# Designing a nanobody against a Lactobacillus DUF2087 protein

The target is a DUF2087 domain-containing protein from Lactobacillus amylovorus, possibly one domain of it. Structures and outcomes here are computed rather than measured, so every statement about binding is a prediction.

Target sequence: MNIDNFFKNGKLIVIPRKKKAKEELFHILASKFQYDKSYNEKEVNNILVKTYDDYALLRRYLVDTGYLKRDLYGKHYWRIKKSK

Starting nanobody: QVQLQESGGGLVQSGGSLRLSCAASRNILSLILIGWYRQAPGNQRELVASIDSEGSILYVDSVKGRFTISRDIAENTVYLQMNSLNPEDTAVYYCKGFEALYNSLFFYWGKGTQVTVSS

Computed backbone of the complex, before any changes:
Amino acid sequence: MNIDNFFKNGKLIVIPRKKKAKEELFHILASKFQYDKSYNEKEVNNILVKTYDDYALLRRYLVDTGYLKRDLYGKHYWRIKKSK
Amino acid sequence: QVQLQESGGGLVQSGGSLRLSCAASRNILSLILIGWYRQAPGNQRELVASIDSEGSILYVDSVKGRFTISRDIAENTVYLQMNSLNPEDTAVYYCKGFEALYNSLFFYWGKGTQVTVSS
Repeated sequence: MNIDNFFKNGKLIVIPRKKKAKEELFHILASKFQYDKSYNEKEVNNILVKTYDDYALLRRYLVDTGYLKRDLYGKHYWRIKKSK
Repeated sequence: QVQLQESGGGLVQSGGSLRLSCAASRNILSLILIGWYRQAPGNQRELVASIDSEGSILYVDSVKGRFTISRDIAENTVYLQMNSLNPEDTAVYYCKGFEALYNSLFFYWGKGTQVTVSS
């Protein structure tokens, strides 16, 4: 219910402002990515755009929160394993 | 469609333990994430813990160190082990599954199981 109000028909309609709701959202979004796989930026964008039109914002949040890592020039992205 | 069925709720004294089970109608690895949520009277449902298909786990701060989410892939079941329960843990507990279809997100709720913690 917390996060459900931010979705309609499988699409995110607004990014939650509260820290706890954001953390839940970005764990869900990170779950769309496999560990031990390299993604280029277009592939990352294609995965995210189906959820939210401003995919670059989601991509930035995923990198800033440490769910994704990218190389210096943004050519490669990886999902980061967090402590169990 | 995915069907989720919770079990294991009940009445327990403060300090006690319960283990909740969420049985899925199909392979739990086909869901990108499964979580436990709870709803106390007069409140909205809130996240408790979640586990994704790659094994990534998230706990909310109020349950860290007391609750453990786990799964048995062969049994298509996700568990929530709840230790050191207190009356503030009293709620209906729901299992929720997330599915990605063409990268759109869909979710499914179980019917819920009541947990009551007495003083």

Residues are numbered sequentially along each chain, without an antibody numbering scheme. The nanobody sits against a target helix carrying Glu24, His27, Ile28, Ser31 and Lys32. In CDR1, Ile32 packs against the target's Ser31, and Leu33 against its His27, Ile28 and Ser31. In CDR2, Ser50 and Ser56 hydrogen-bond to the target's His27, and Asp52 pairs with its Arg79. CDR3 covers the target's Asp4, Phe7, Gly10 and Ile28, while framework residues Tyr37 and Trp109 hydrogen-bond to the target's Glu24 and Asp4, respectively.

Mutations always refer to the nanobody. Each mutant is built on and compared with the working design, the best one so far.

1. Glu54Met + Leu58Thr + Asn103Met gives a large predicted loss. The original residues lie against the target's Gln34 and Tyr35, His27, and Lys50, respectively. The mutant cannot be placed reliably, so the loss cannot be traced to one site. The starting design stays.

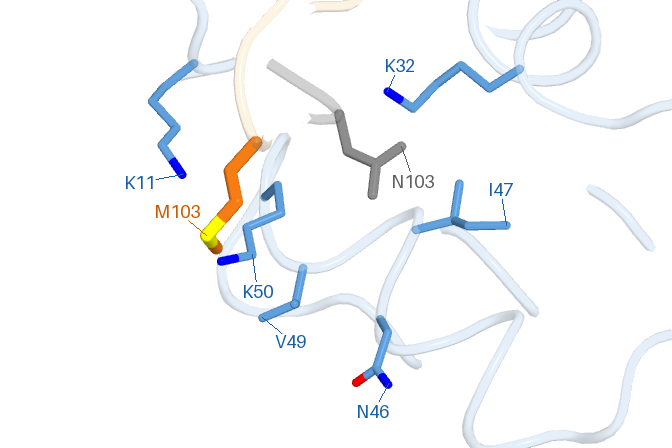
Asn103Met, overlaid on the earlier design's pose near target Lys11, Lys32 and Lys50, with the old side chain gray, the new one orange and target residues blue. In every panel, a dashed line is a polar contact in that particular model; only those that persist from model to model count as bonds in the text.

2. Ile32Ser is predicted to be very harmful. This CDR1 isoleucine rests on the target's Ser31, and with serine the model finds no dependable binding arrangement. A small polar residue probably lacks the bulk to cover the helix or support the loop.

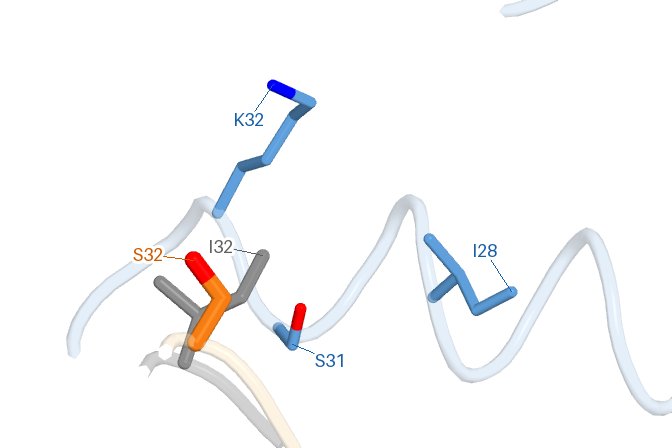
Ile32Ser beside target Ile28, Ser31 and Lys32.

3. Phe107Tyr is computed to be favorable and enters the working design. Both CDR3 rings pack against the target's Asp4. Nearby, the nanobody's Leu105 gains contact with target Ile28 but loses its backbone hydrogen bond to Gly10. A hydroxyl may suit the polar surroundings, though the contacts do not clearly explain the gain.

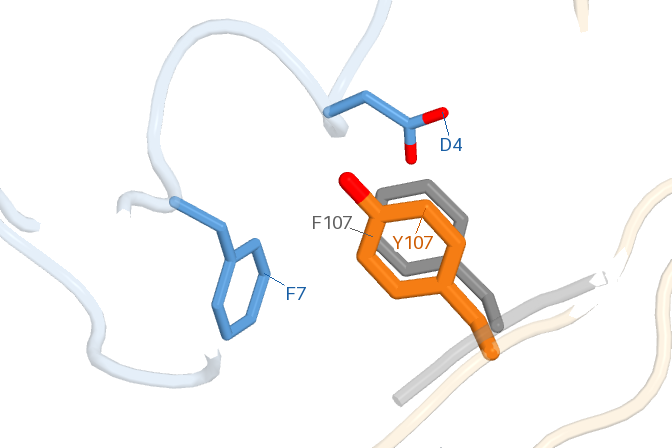
Phe107Tyr with target Asp4 and Phe7.

4. Ile32Leu + Glu54Tyr + Phe98Trp brings a predicted gain, and all three are carried forward. Leu32 keeps the target's Ser31 and adds its Lys32. In CDR2, Tyr54 adds target Phe33 to Gln34 and Tyr35. In CDR3, Trp98 extends from target Ile28 to Ile3 and Phe7, a nonpolar patch suited to a broad ring. Wider packing plausibly outweighs the lost hydrogen bond from the nanobody's Asp52 to Ser31, but no single mutation can take the credit.

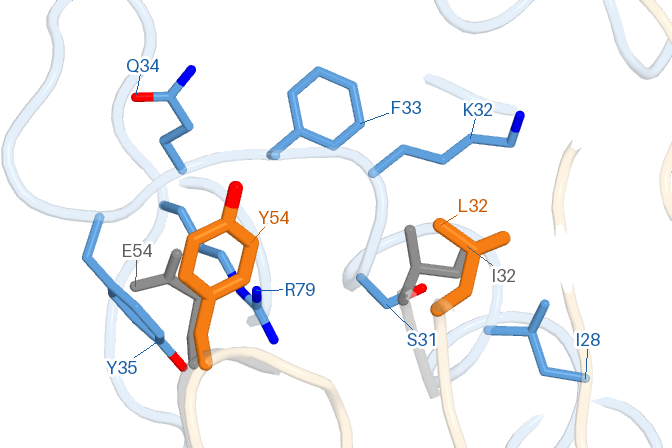
Glu54Tyr and Ile32Leu among target Ser31, Lys32, Phe33, Gln34 and Tyr35.

5. Leu33Phe + Tyr107His is computed to be strongly unfavorable and is dropped. The new phenylalanine touches the target's His27 and Ile28 as leucine does, and His107 even adds a hydrogen bond to target Asp4. However, framework residues Tyr37 and Arg45 lose their contacts with the target's N-terminus. The bulkier ring at 33 may shift the nanobody, although either mutation could be responsible.

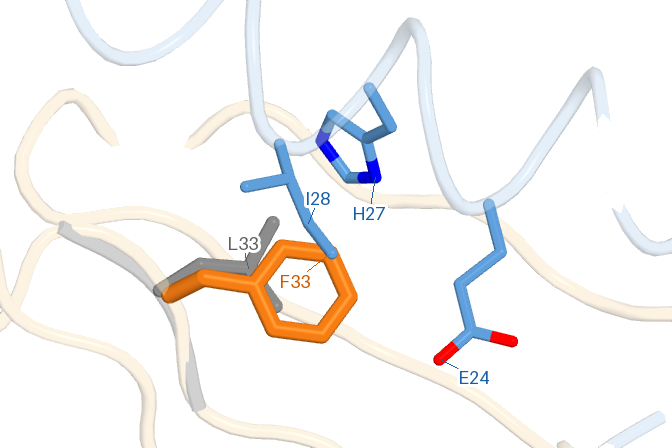
Leu33Phe next to target Glu24, His27 and Ile28.

6. For Ile57Ser + Trp98Leu + Asn103Ser, the result is a large predicted loss. Position 57 only grazes the target's His27 with either residue. Leu98 keeps target Ile28 but gives up Ile3 and Phe7, while Ser103 loses the backbone hydrogen bond to target Lys11 and the packing on Lys50. Framework contacts with the N-terminus also disappear. Reduced CDR3 coverage is a likely contributor, and the working design stands.

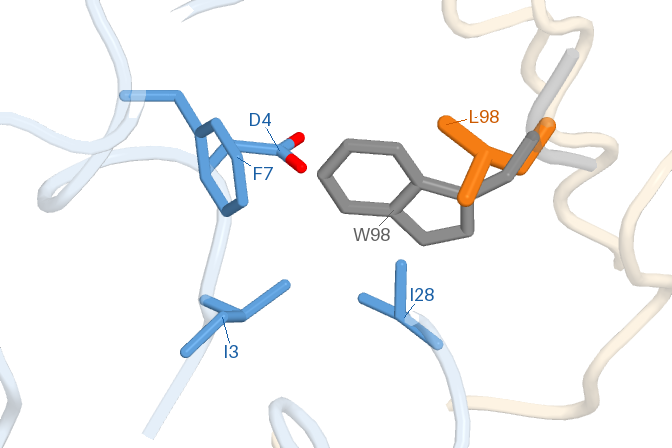
Trp98Leu with target Ile3, Asp4, Phe7 and Ile28.

7. Ser50Lys + Leu105Arg is predicted to be severely harmful. In the working design, Ser50 hydrogen-bonds to the target's His27, and Leu105 lies against its Phe7 and Lys32. The mutant has no trustworthy placement. Lysine may be too long for the serine's site, and arginine would bring positive charge beside an aromatic ring and a lysine.

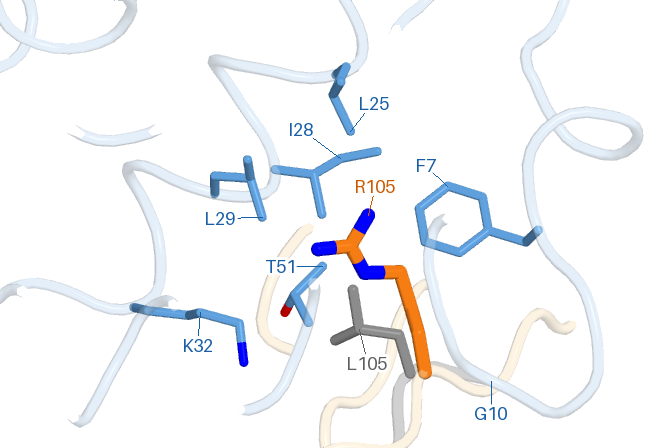
Leu105Arg, overlaid on the earlier design's pose near target Phe7, Gly10, Ile28 and Lys32.

8. Leu58Asp + Asn103Asp produces a steep predicted loss. Asp58 hydrogen-bonds to the target's His27 and Tyr67 and pairs with Lys84, while Asp103 pairs with target Lys50. In exchange, packing on target Glu23 and Glu24 and backbone hydrogen bonds to Asn2, Lys11 and His27 are lost. Exposed salt bridges often earn little because their charges must shed water, which may explain the poor trade.

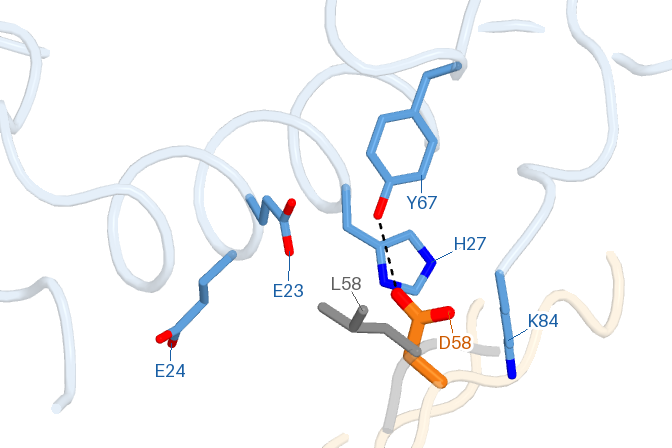
Leu58Asp among target Glu23, His27, Tyr67 and Lys84.

9. Leu32Ile + Leu58Asp + Trp98Tyr is computed to be highly unfavorable. The residues replaced cover the target's Ser31 and Lys32, Glu23 and His27, and the Ile3, Phe7 and Ile28 patch, respectively. No reliable complex emerges. Ile32 merely restores the starting residue, whereas Asp58 appears in a second losing mutant, making it a suspect without clearing the smaller ring at 98.

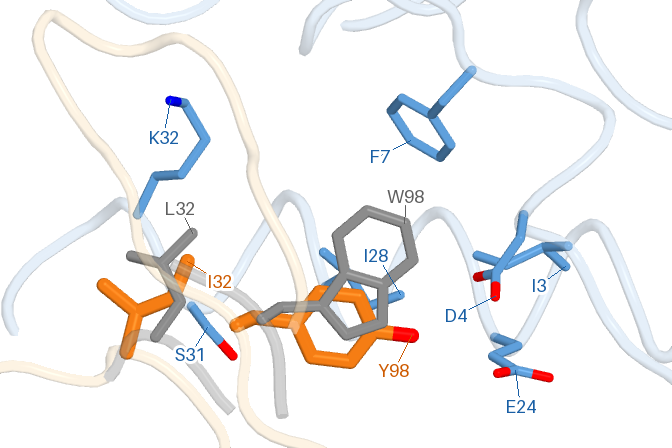
Trp98Tyr and Leu32Ile with target Ile3, Phe7, Ile28, Ser31 and Lys32.

10. Leu33Ile is predicted to be harmless, with no clear gain, so leucine stays. Both side chains pack against the target's His27 and Ile28. The site appears to accept either branching pattern at this size and hydrophobicity.

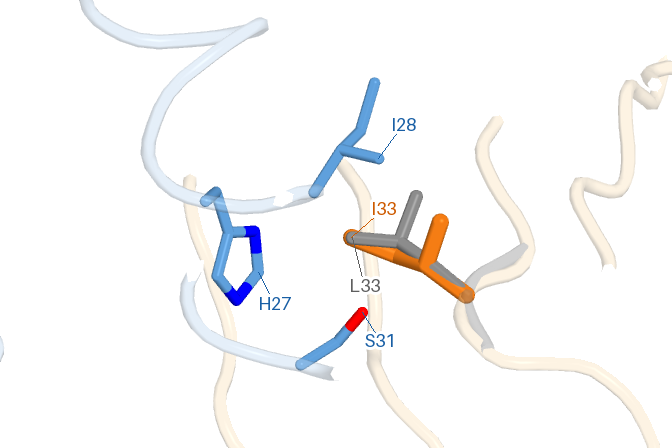
Leu33Ile beside target His27, Ile28 and Ser31.

11. A large predicted loss follows from Ser56Asp + Lys96Arg. Asp56 gives up serine's side-chain hydrogen bond to the target's His27, while bonding to Tyr35 and forming a salt bridge with Arg79. In CDR3, Arg96 keeps lysine's pairing with target Asp4 and adds Glu24 and Asn2. Some packing on target Asn2 and Phe33 is lost, but the contacts do not readily account for so large a drop.

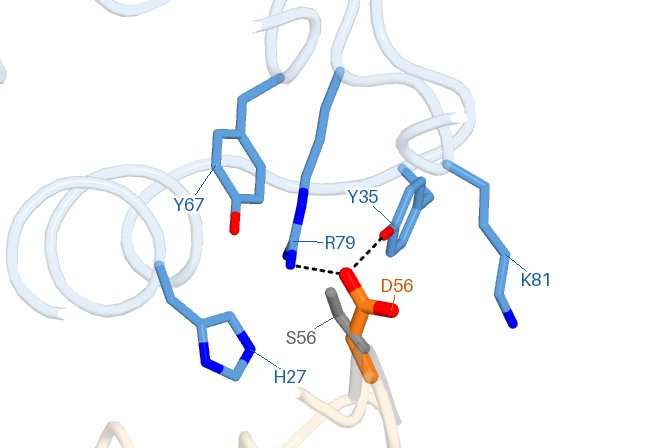
Ser56Asp among target His27, Tyr35 and Arg79.

12. Trp98Ile + Ser104Phe is predicted to be very harmful. Before the change, Trp98 spans the target's Ile3, Phe7 and Ile28, and Ser104 rests on its Gly10. Afterward the binding arrangement is uncertain. Isoleucine probably covers too little of the patch, echoing leucine in mutant 6, though the phenylalanine's share is unknown.

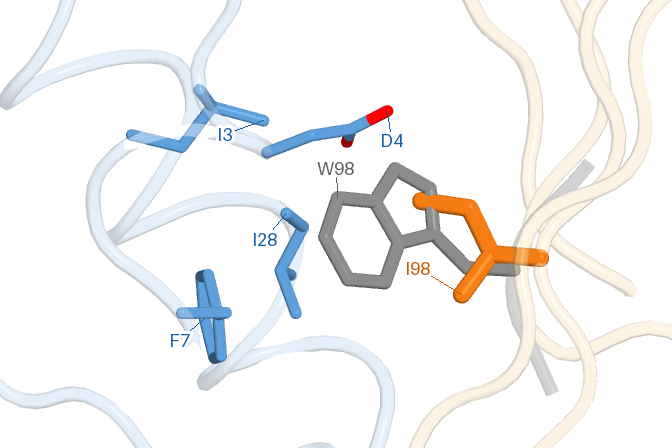
Trp98Ile with target Ile3, Asp4, Phe7 and Ile28.

13. Ser56Asn + Ser104Gly + Tyr107Asn is computed to be strongly unfavorable. Asn56 leaves the target's His27 and Arg79 for Tyr35 and Lys81, and Gly104 only brushes target Gly10 and Lys50. Asn107 hydrogen-bonds to target Asp4 but loses the ring's packing. The new hydrogen bonds seem a poor substitute for the His27 bonds and close CDR3 contact.

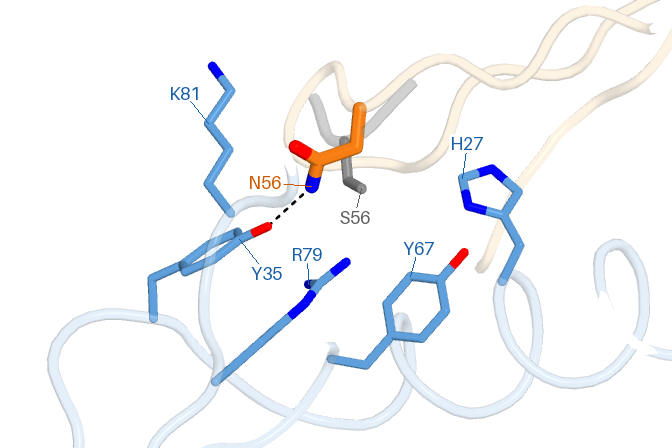
Ser56Asn near target His27, Tyr35, Arg79 and Lys81.

14. Leu33Asn gives a large predicted loss. Leucine packs on the target's His27 and Ile28, whereas the asparagine mutant cannot be positioned with confidence. Since isoleucine is tolerated and asparagine is similar in size, the likely problem is a polar amide in a nonpolar contact.

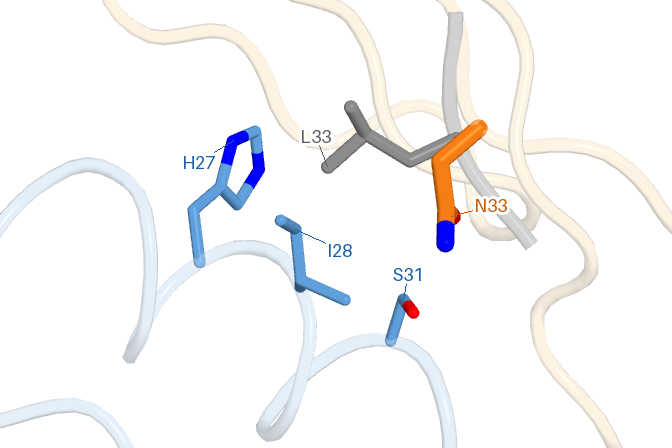
Leu33Asn, overlaid on the earlier design's pose near target His27, Ile28 and Ser31.

15. Ser104Tyr is predicted to be harmless but brings no advantage, so serine stays. Tyrosine keeps the contact with the target's Gly10 and reaches its Lys11 and Lys50. Touching flexible surface lysines may simply be worth little. The room for a ring here also points toward Trp98Ile as the larger problem in mutant 12.

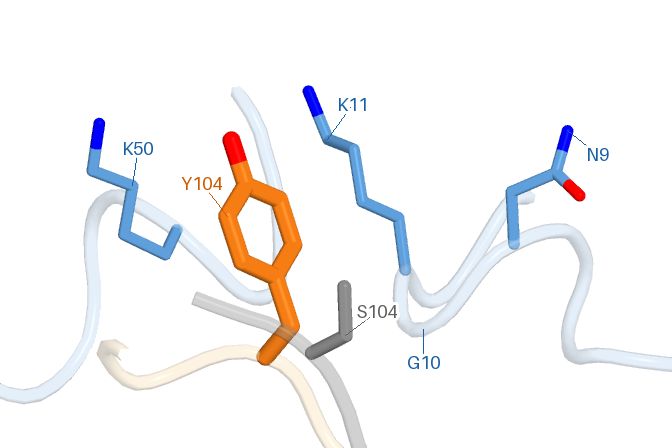
Ser104Tyr with target Gly10, Lys11 and Lys50.

16. Ala100Glu + Tyr107Trp is predicted to be helpful and becomes the working design. In CDR3, alanine scarcely reaches the target's Lys32, while glutamate forms a salt bridge with it. Trp107 keeps the packing on target Asp4, adds a hydrogen bond to it and extends onto Phe7. Some packing on target Ser31 and Phe33 is lost. Both mutations look complementary to their sites, but their contributions cannot be separated.

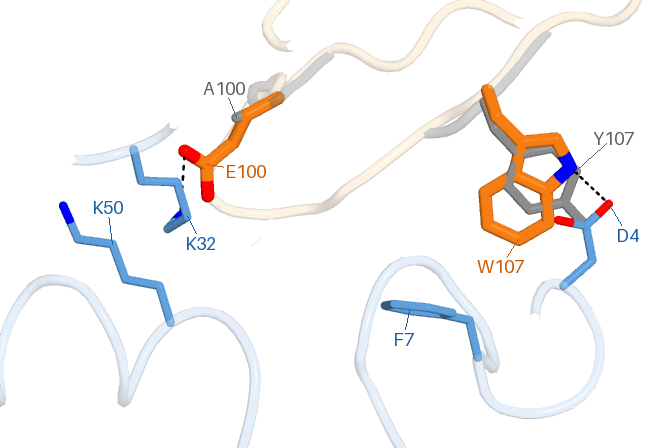
Tyr107Trp and Ala100Glu with target Asp4, Phe7 and Lys32.

Mutant 16 is the best design overall. It differs from the start by Ile32Leu + Glu54Tyr + Phe98Trp + Ala100Glu + Phe107Trp, with a large predicted gain and a confidently modeled interface.

Final nanobody: QVQLQESGGGLVQSGGSLRLSCAASRNILSLLLIGWYRQAPGNQRELVASIDSYGSILYVDSVKGRFTISRDIAENTVYLQMNSLNPEDTAVYYCKGWEELYNSLFWYWGKGTQVTVSS

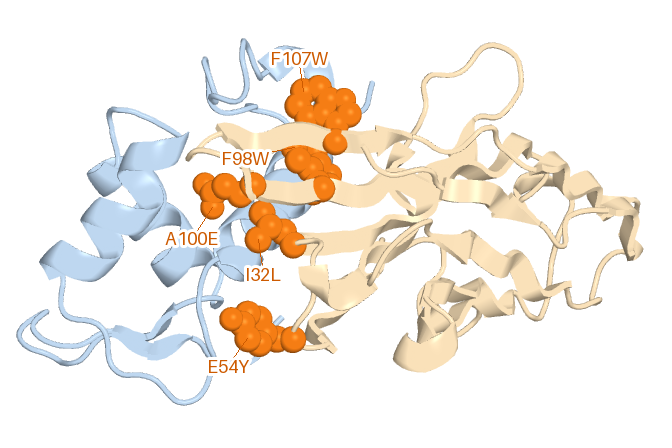
The whole final complex, with the target pale blue, the nanobody pale orange and side chains that differ from the start as orange spheres.

For this target, the predictions favor nonpolar cover of its central helix and N-terminal patch. That means leucine or isoleucine at nanobody positions 32 and 33, tryptophan at 98 over target Ile3, Phe7 and Ile28, and a large aromatic at 107 beside target Asp4 and Phe7. The best design also keeps leucines at 58 and 105 and places Tyr54 against target Gln34 and Tyr35.

Around this core, the predictions favor retaining the nanobody's Ser50 and Ser56 at target His27, along with its framework contacts to Asn2 and Glu24. Its Asp52, Lys96 and Glu100 pair with target Arg79, Asp4 and Lys32, respectively, while position 104 accepts serine or tyrosine.

The clearest things to avoid are small or polar replacements like serine at 32 and asparagine at 33. With less certainty, because these mutations come in combination, the predictions also disfavor shrinking 98 or 107, enlarging 33, 50 or 56, and putting charge at 58 or 105. Extra hydrogen bonds and salt bridges bring no predicted gain when they displace the contacts that hold the core together.